Mutating a nanobody against a DUF6129 family protein

The target is a DUF6129 family protein from Aeromonadaceae.

Target sequence: MAAISENLLVQIAAAVAKNGFDKAGRSTVQQQFPDIKLTYCLLDEMGPKEPFREYDGFSLFLVGNSDHCLSLTNILNEATGVVLAEE

Starting nanobody, numbered sequentially along its chain: QVQLQESGGGLVQAGGSLRLSCAASGSLLALYRVGWYRQAPGKEREFVAAIASFGSTNYADSVKGRFTISRDNAKNTVYLQMNSLKPEDTAVYYCAVLNSRTGRPDYWGQGTQVTVSS

Predicted complex (target, then binder):
């Protein structure tokens, strides 16, 4: 699994913004970052959780897969994936 | 986190033009809704113009037709082209990254002074 750097995070966000949130757009982004686990949802599905980054029209959360459950992190080098939460 | 720096302010005669720049570091401005605000002495900071990440723009009525907001993604910069300047446009101009959920500014630049003389 590739570590998520700040530069990689910005590249992911830019690709998401460019390709949009429909099925084709999600597939395009995932193909661009095959080593990063990408999960898409609506922002309302995240409840009171605070995003790692807030962009125009979507938010980004970092996830670590350290146990049997996915958990949010605010530490880039612990992250193995991202949640992309559409507003 | 995104950091913003305005430039391009100065002294200009009424009827003249200026172009303000808002350069960013730490992230890509193309990912954000970006706005320009201004504050004249003794007045509250007021909205001037905004550009969404997808490119749509809006303007305060007092500047519509005279000011144009734009961006250059390659330079990570948002611009405010100000034409037909009036003394009433005299203010400190601020760029800001806007929160898409609330529409309110999250991050501000330091500001650049624009002075329009008669």
């Amino acid at each position: 699994m590739a570590a998520i750097s700040e530069n990689l995070l910005v590249q992911i966000a830019a690709a998401v913004a460019k390709n949009g949130f429909d099925k084709a757009g999600r597939s395009t982004v995932q193909q661009q970052f095959p080593d990063i686990k990408l999960t898409y949802c609506l922002l309302d599905e995240m409840g009171p959780k605070e995003p790692f980054r807030e962009y125009d029209g979507f938010s980004l959360f970092l996830v670590g897969n350290s146990d049997h459950c996915l958990s949010l992190t605010n530490i880039l080098n612990e992250a193995t994936g991202v949640v992309l939460a559409e507003e | 986190q995104v950091q913003l720096q305005e430039s391009g302010g100065g002294l200009v005669q009424a009827g003249g033009s200026l172009r303000l720049s808002c350069a960013a570091s730490g992230s890509l401005l193309a990912l954000y809704r970006v706005g320009w605000y201004r504050q004249a002495p003794g007045k509250e900071r007021e909205f001037v113009a905004a550009i969404a990440s997808f490119g749509s723009t809006n303007y305060a009525d007092s500047v519509k037709g005279r000011f144009t907001i734009s961006r250059d993604n390659a330079k990570n910069t948002v611009y405010l082209q100000m034409n037909s300047l009036k003394p009433e446009d005299t203010a400190v101009y601020y760029c800001a990254v806007l929160n898409s959920r609330t529409g309110r500014p999250d991050y501000w630049g330091q500001g650049t002074q624009v002075t329009v003389s008669s």

All structures and binding effects here are computed rather than measured, and they may be mistaken.

1. What does Y32R do in the binder's CDR1, where Tyr32 lies against target Tyr55? The variant ranks far lower than the parent sequence, the best design so far, and has no reliable pose. A flexible, charged arginine is probably a poor substitute for an aromatic ring resting on another.

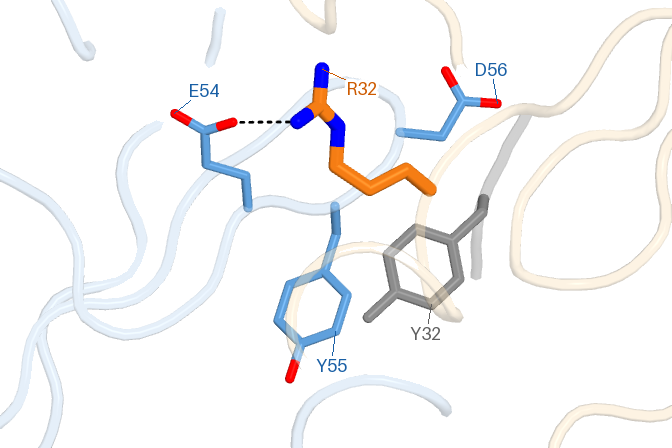
Y32R near target Glu54, Tyr55 and Asp56, with the old side chain gray, the new one orange and target residues blue. Dashes in these pictures mark polar contacts in a single prediction; the text follows the consensus of the predictions, so the two can differ.

2. What if Y32N replaces that ring while S100G removes a CDR3 serine that hydrogen-bonds to target Glu87 and the backbone of target Tyr55? Predicted binding is greatly reduced, and the placement is uncertain. Lost ring contact or the missing hydroxyl could each be responsible.

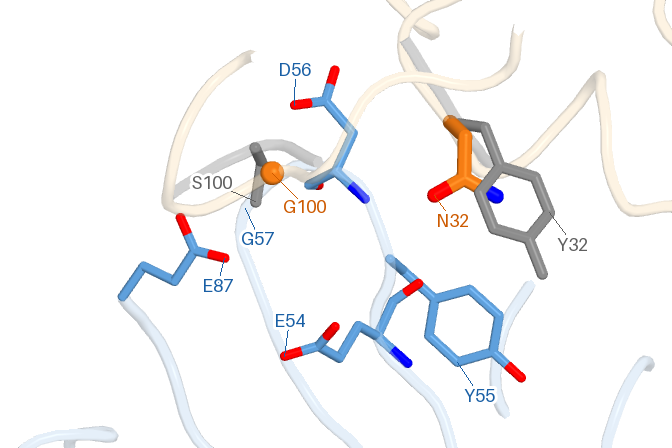
S100G and Y32N, overlaid on the earlier pose, near target Glu54, Tyr55, Asp56, Gly57 and Glu87.

3. How does CDR1 respond to G26D with L31I? Gly26 only grazes target Glu6, while Leu31 nestles against target Ala13 and Tyr55 and shares a backbone hydrogen bond with target Asp56. The pair ranks far lower, without a dependable pose. Repulsion from Glu6 and isoleucine's different branching are both plausible causes.

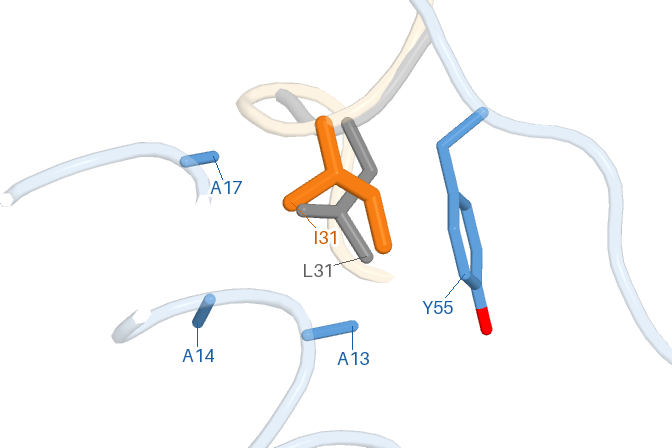
L31I beside target Ala13, Ala14, Ala17 and Tyr55.

4. What follows from G26H, again near target Glu6, with S53E in CDR2, where the serine touches and hydrogen-bonds to target Asp56? This step is expected to reduce affinity sharply and gives no trustworthy complex. Glutamate would bring negative charge up to an aspartate, though the histidine may share the blame.

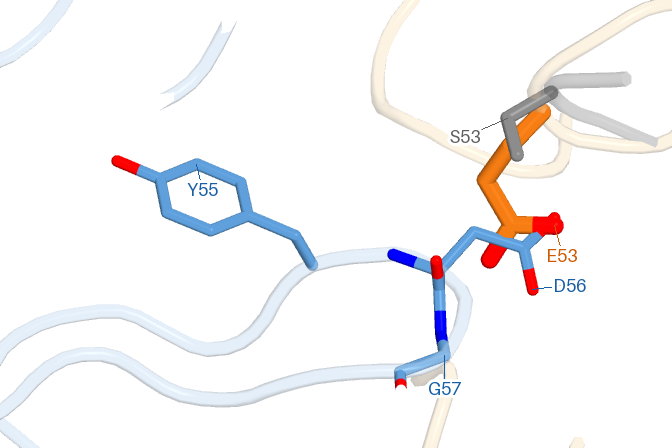
S53E, overlaid on the earlier pose, near target Tyr55, Asp56 and Gly57.

5. What about R33E, at a CDR1 arginine that lies against target Asp56 and forms a salt bridge with it? The design ranks far lower, and its position on the target is unresolved. Reversing the charge presumably turns attraction into repulsion.

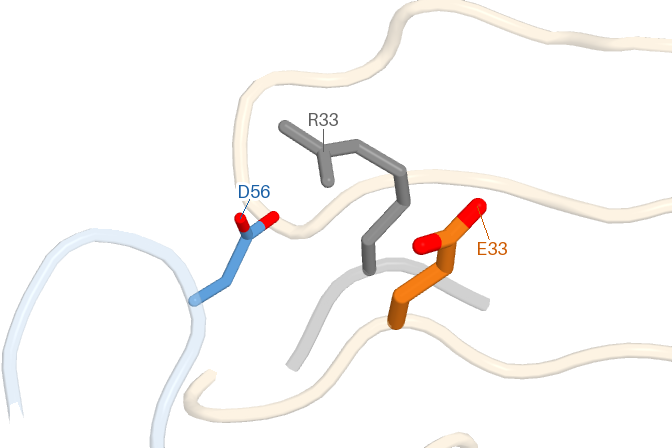
R33E beside target Asp56.

6. Where do L31F and S100N lead, enlarging both the leucine against target Ala13 and Tyr55 and the serine bonded to target Tyr55 and Glu87? Predicted binding is strongly reduced, with no clear pose. Either site may lack room, but this step cannot tell us which.

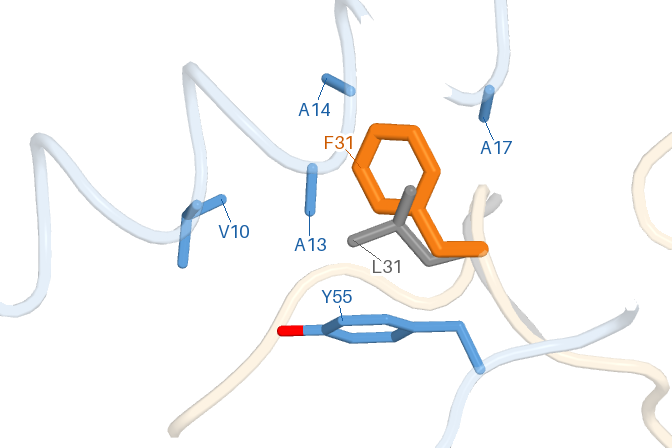
L31F, overlaid on the earlier pose, among target Val10, Ala13, Ala14, Ala17 and Tyr55.

7. What happens when S53A takes just the hydroxyl from the serine that bonds to target Asp56? It ranks lower, and the binder cannot be placed with confidence. Alanine should fit wherever serine does, so the likely cost is side-chain hydrogen bonding to the aspartate.

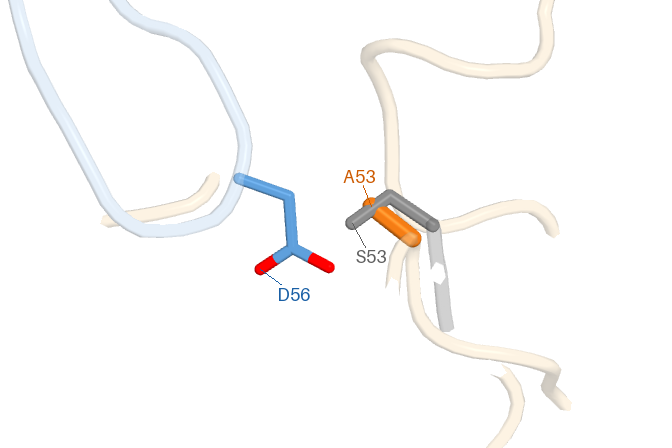
S53A beside target Asp56.

8. How do N99D and R101L fare in CDR3, where Asn99 hydrogen-bonds to target Glu54 and Arg101 forms a salt bridge with it? Together they are expected to reduce affinity greatly, and no reliable arrangement emerges. Adding an acid and removing a base could each make the loop less welcoming to Glu54.

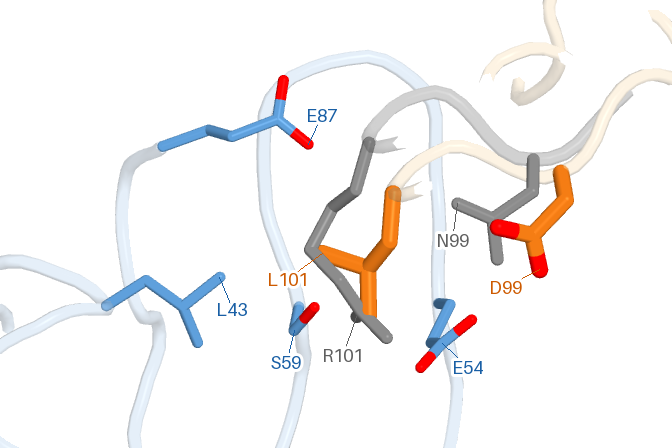
R101L and N99D near target Leu43, Glu54, Ser59 and Glu87.

9. What does L31H do by itself to the leucine's seat against target Ala13 and Tyr55? Predicted binding is reduced, and the pose is doubtful. A flat, polar ring probably matches this nonpolar patch less well than leucine.

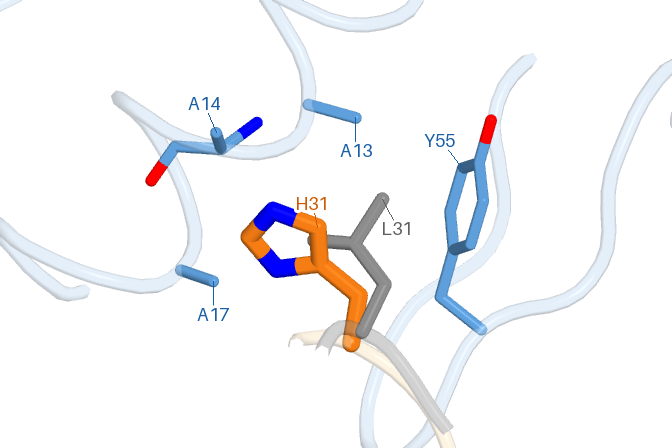
L31H, overlaid on the earlier pose, near target Ala13, Ala14, Ala17 and Tyr55.

10. And L31R, at the same contact with target Ala13 and Tyr55? This variant ranks far lower and lacks a credible pose. Arginine would push a long, charged side chain against a helix face lined with alanines.

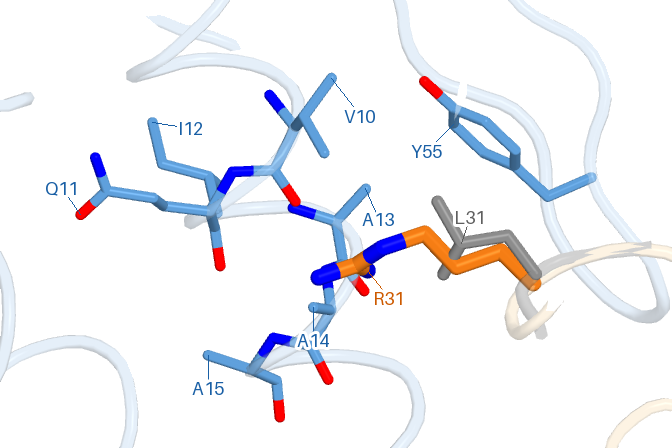
L31R, overlaid on the earlier pose, near target residues Val10 through Ala15 and Tyr55.

11. What comes of A52S, at a CDR2 alanine that just brushes target Asp56? It ranks higher and becomes the parent sequence. Ser52 still only brushes the aspartate, so the contacts do not explain the gain.

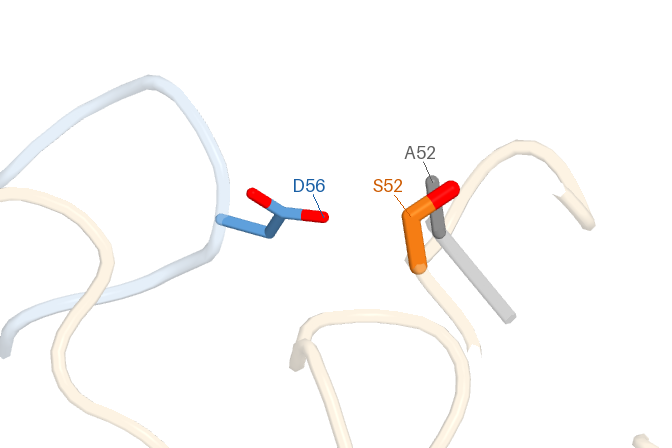
A52S near target Asp56.

12. How does N99E alter matters where the asparagine hydrogen-bonds to target Glu54? The mutation is expected to reduce affinity and is dropped. Glu99 lies against Glu54, but the hydrogen bond is gone and their negative charges are close, so repulsion probably outweighs the contact.

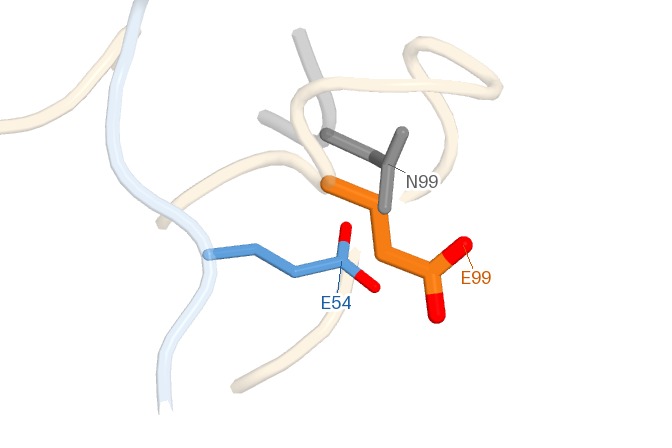
N99E beside target Glu54.

13. What about L31V, which shortens the side chain resting on target Ala13 and Tyr55 but keeps it nonpolar? It ranks far lower, with no dependable placement. Considering all the replacements here, the site seems to need leucine's reach and shape as well as its hydrophobicity.

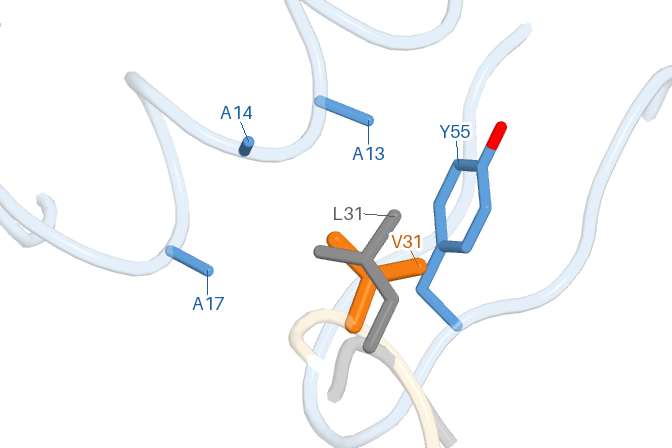
L31V near target Ala13, Ala14, Ala17 and Tyr55.

14. What does Y32D do to the ring contact with target Tyr55? Predicted binding is greatly reduced, and the pose is unsettled. Since arginine also fares badly here, losing the ring is a likelier common cause than the sign of the charge.

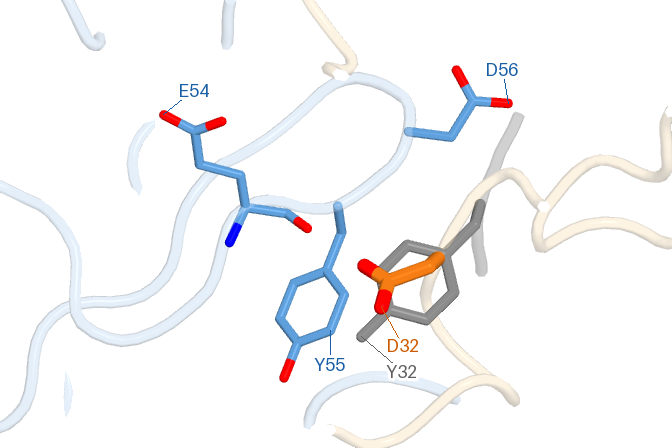
Y32D near target Glu54, Tyr55 and Asp56.

15. What results from F54G, at a binder CDR2 phenylalanine with no consistent target contact? The variant ranks higher and is the new parent sequence, retaining A52S. Gly54 makes no lasting contact either, so the interface offers no explanation, although glycine might let the loop bend more comfortably.

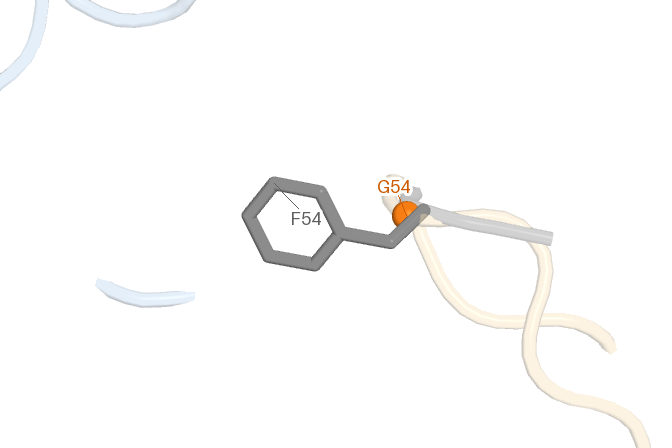
F54G, with no target residue close enough to be drawn.

16. What do N99S and D106L do in CDR3, where Asn99 hydrogen-bonds to target Glu54 and Asp106 holds a like charge near it? The pair is expected to enhance affinity, and both mutations are kept. Ser99 preserves the hydrogen bond, Leu106 rests against Glu54, and binder Leu31 now also reaches target Ala14. Relief of repulsion is a plausible reason, but neither mutation is tested alone.

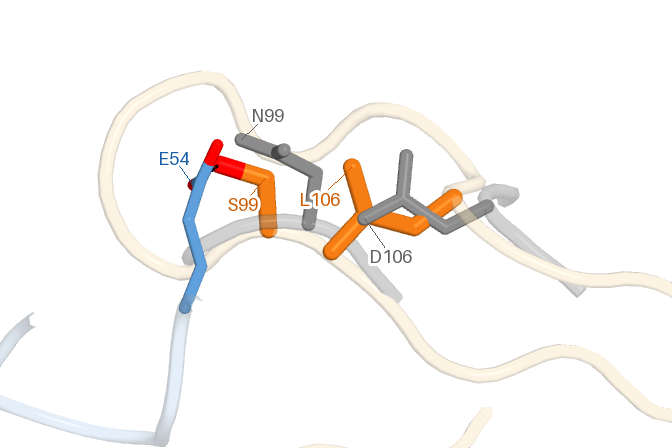
N99S and D106L beside target Glu54.

The best design carries A52S, F54G, N99S and D106L. It ranks far higher than the starting nanobody, and its predicted interface is moderately confident.

Final sequence: QVQLQESGGGLVQAGGSLRLSCAASGSLLALYRVGWYRQAPGKEREFVAAISSGGSTNYADSVKGRFTISRDNAKNTVYLQMNSLKPEDTAVYYCAVLSSRTGRPLYWGQGTQVTVSS

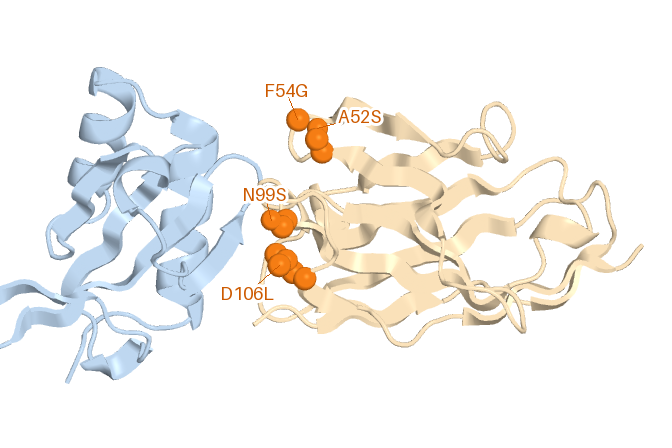
The whole final complex, with the target pale blue, the binder pale orange and side chains that differ from the start as orange spheres.

What, then, does this target want? On its helix and neighboring Tyr55, the predictions favor well-fitted nonpolar side chains from the binder: Leu28 against Val10, Leu31 against Ala13, Ala14 and Tyr55, and the ring of Tyr32 against Tyr55. Binder position 31 also pairs its backbone with target Asp56.

Around the target's acids, they favor hydrogen-bond donors and positive charge. Binder Ser53 bonds to Asp56, Ser99 and Arg101 engage Glu54, and an uncharged Leu106 lies alongside that glutamate. Binder Ser100 bonds to Glu87 and the backbones of Tyr55 and Gly57, and touches Asp56. Binder Arg33 is worth keeping, although its initial salt bridge is absent from the final model and only a charge reversal is tested. Ser52 and Gly54 in the binder are favored for unclear reasons.

The predictions argue against reshaping binder Leu31, giving up the ring of Tyr32 or the hydroxyl of Ser53, and placing acidic side chains near target Glu54 or Asp56.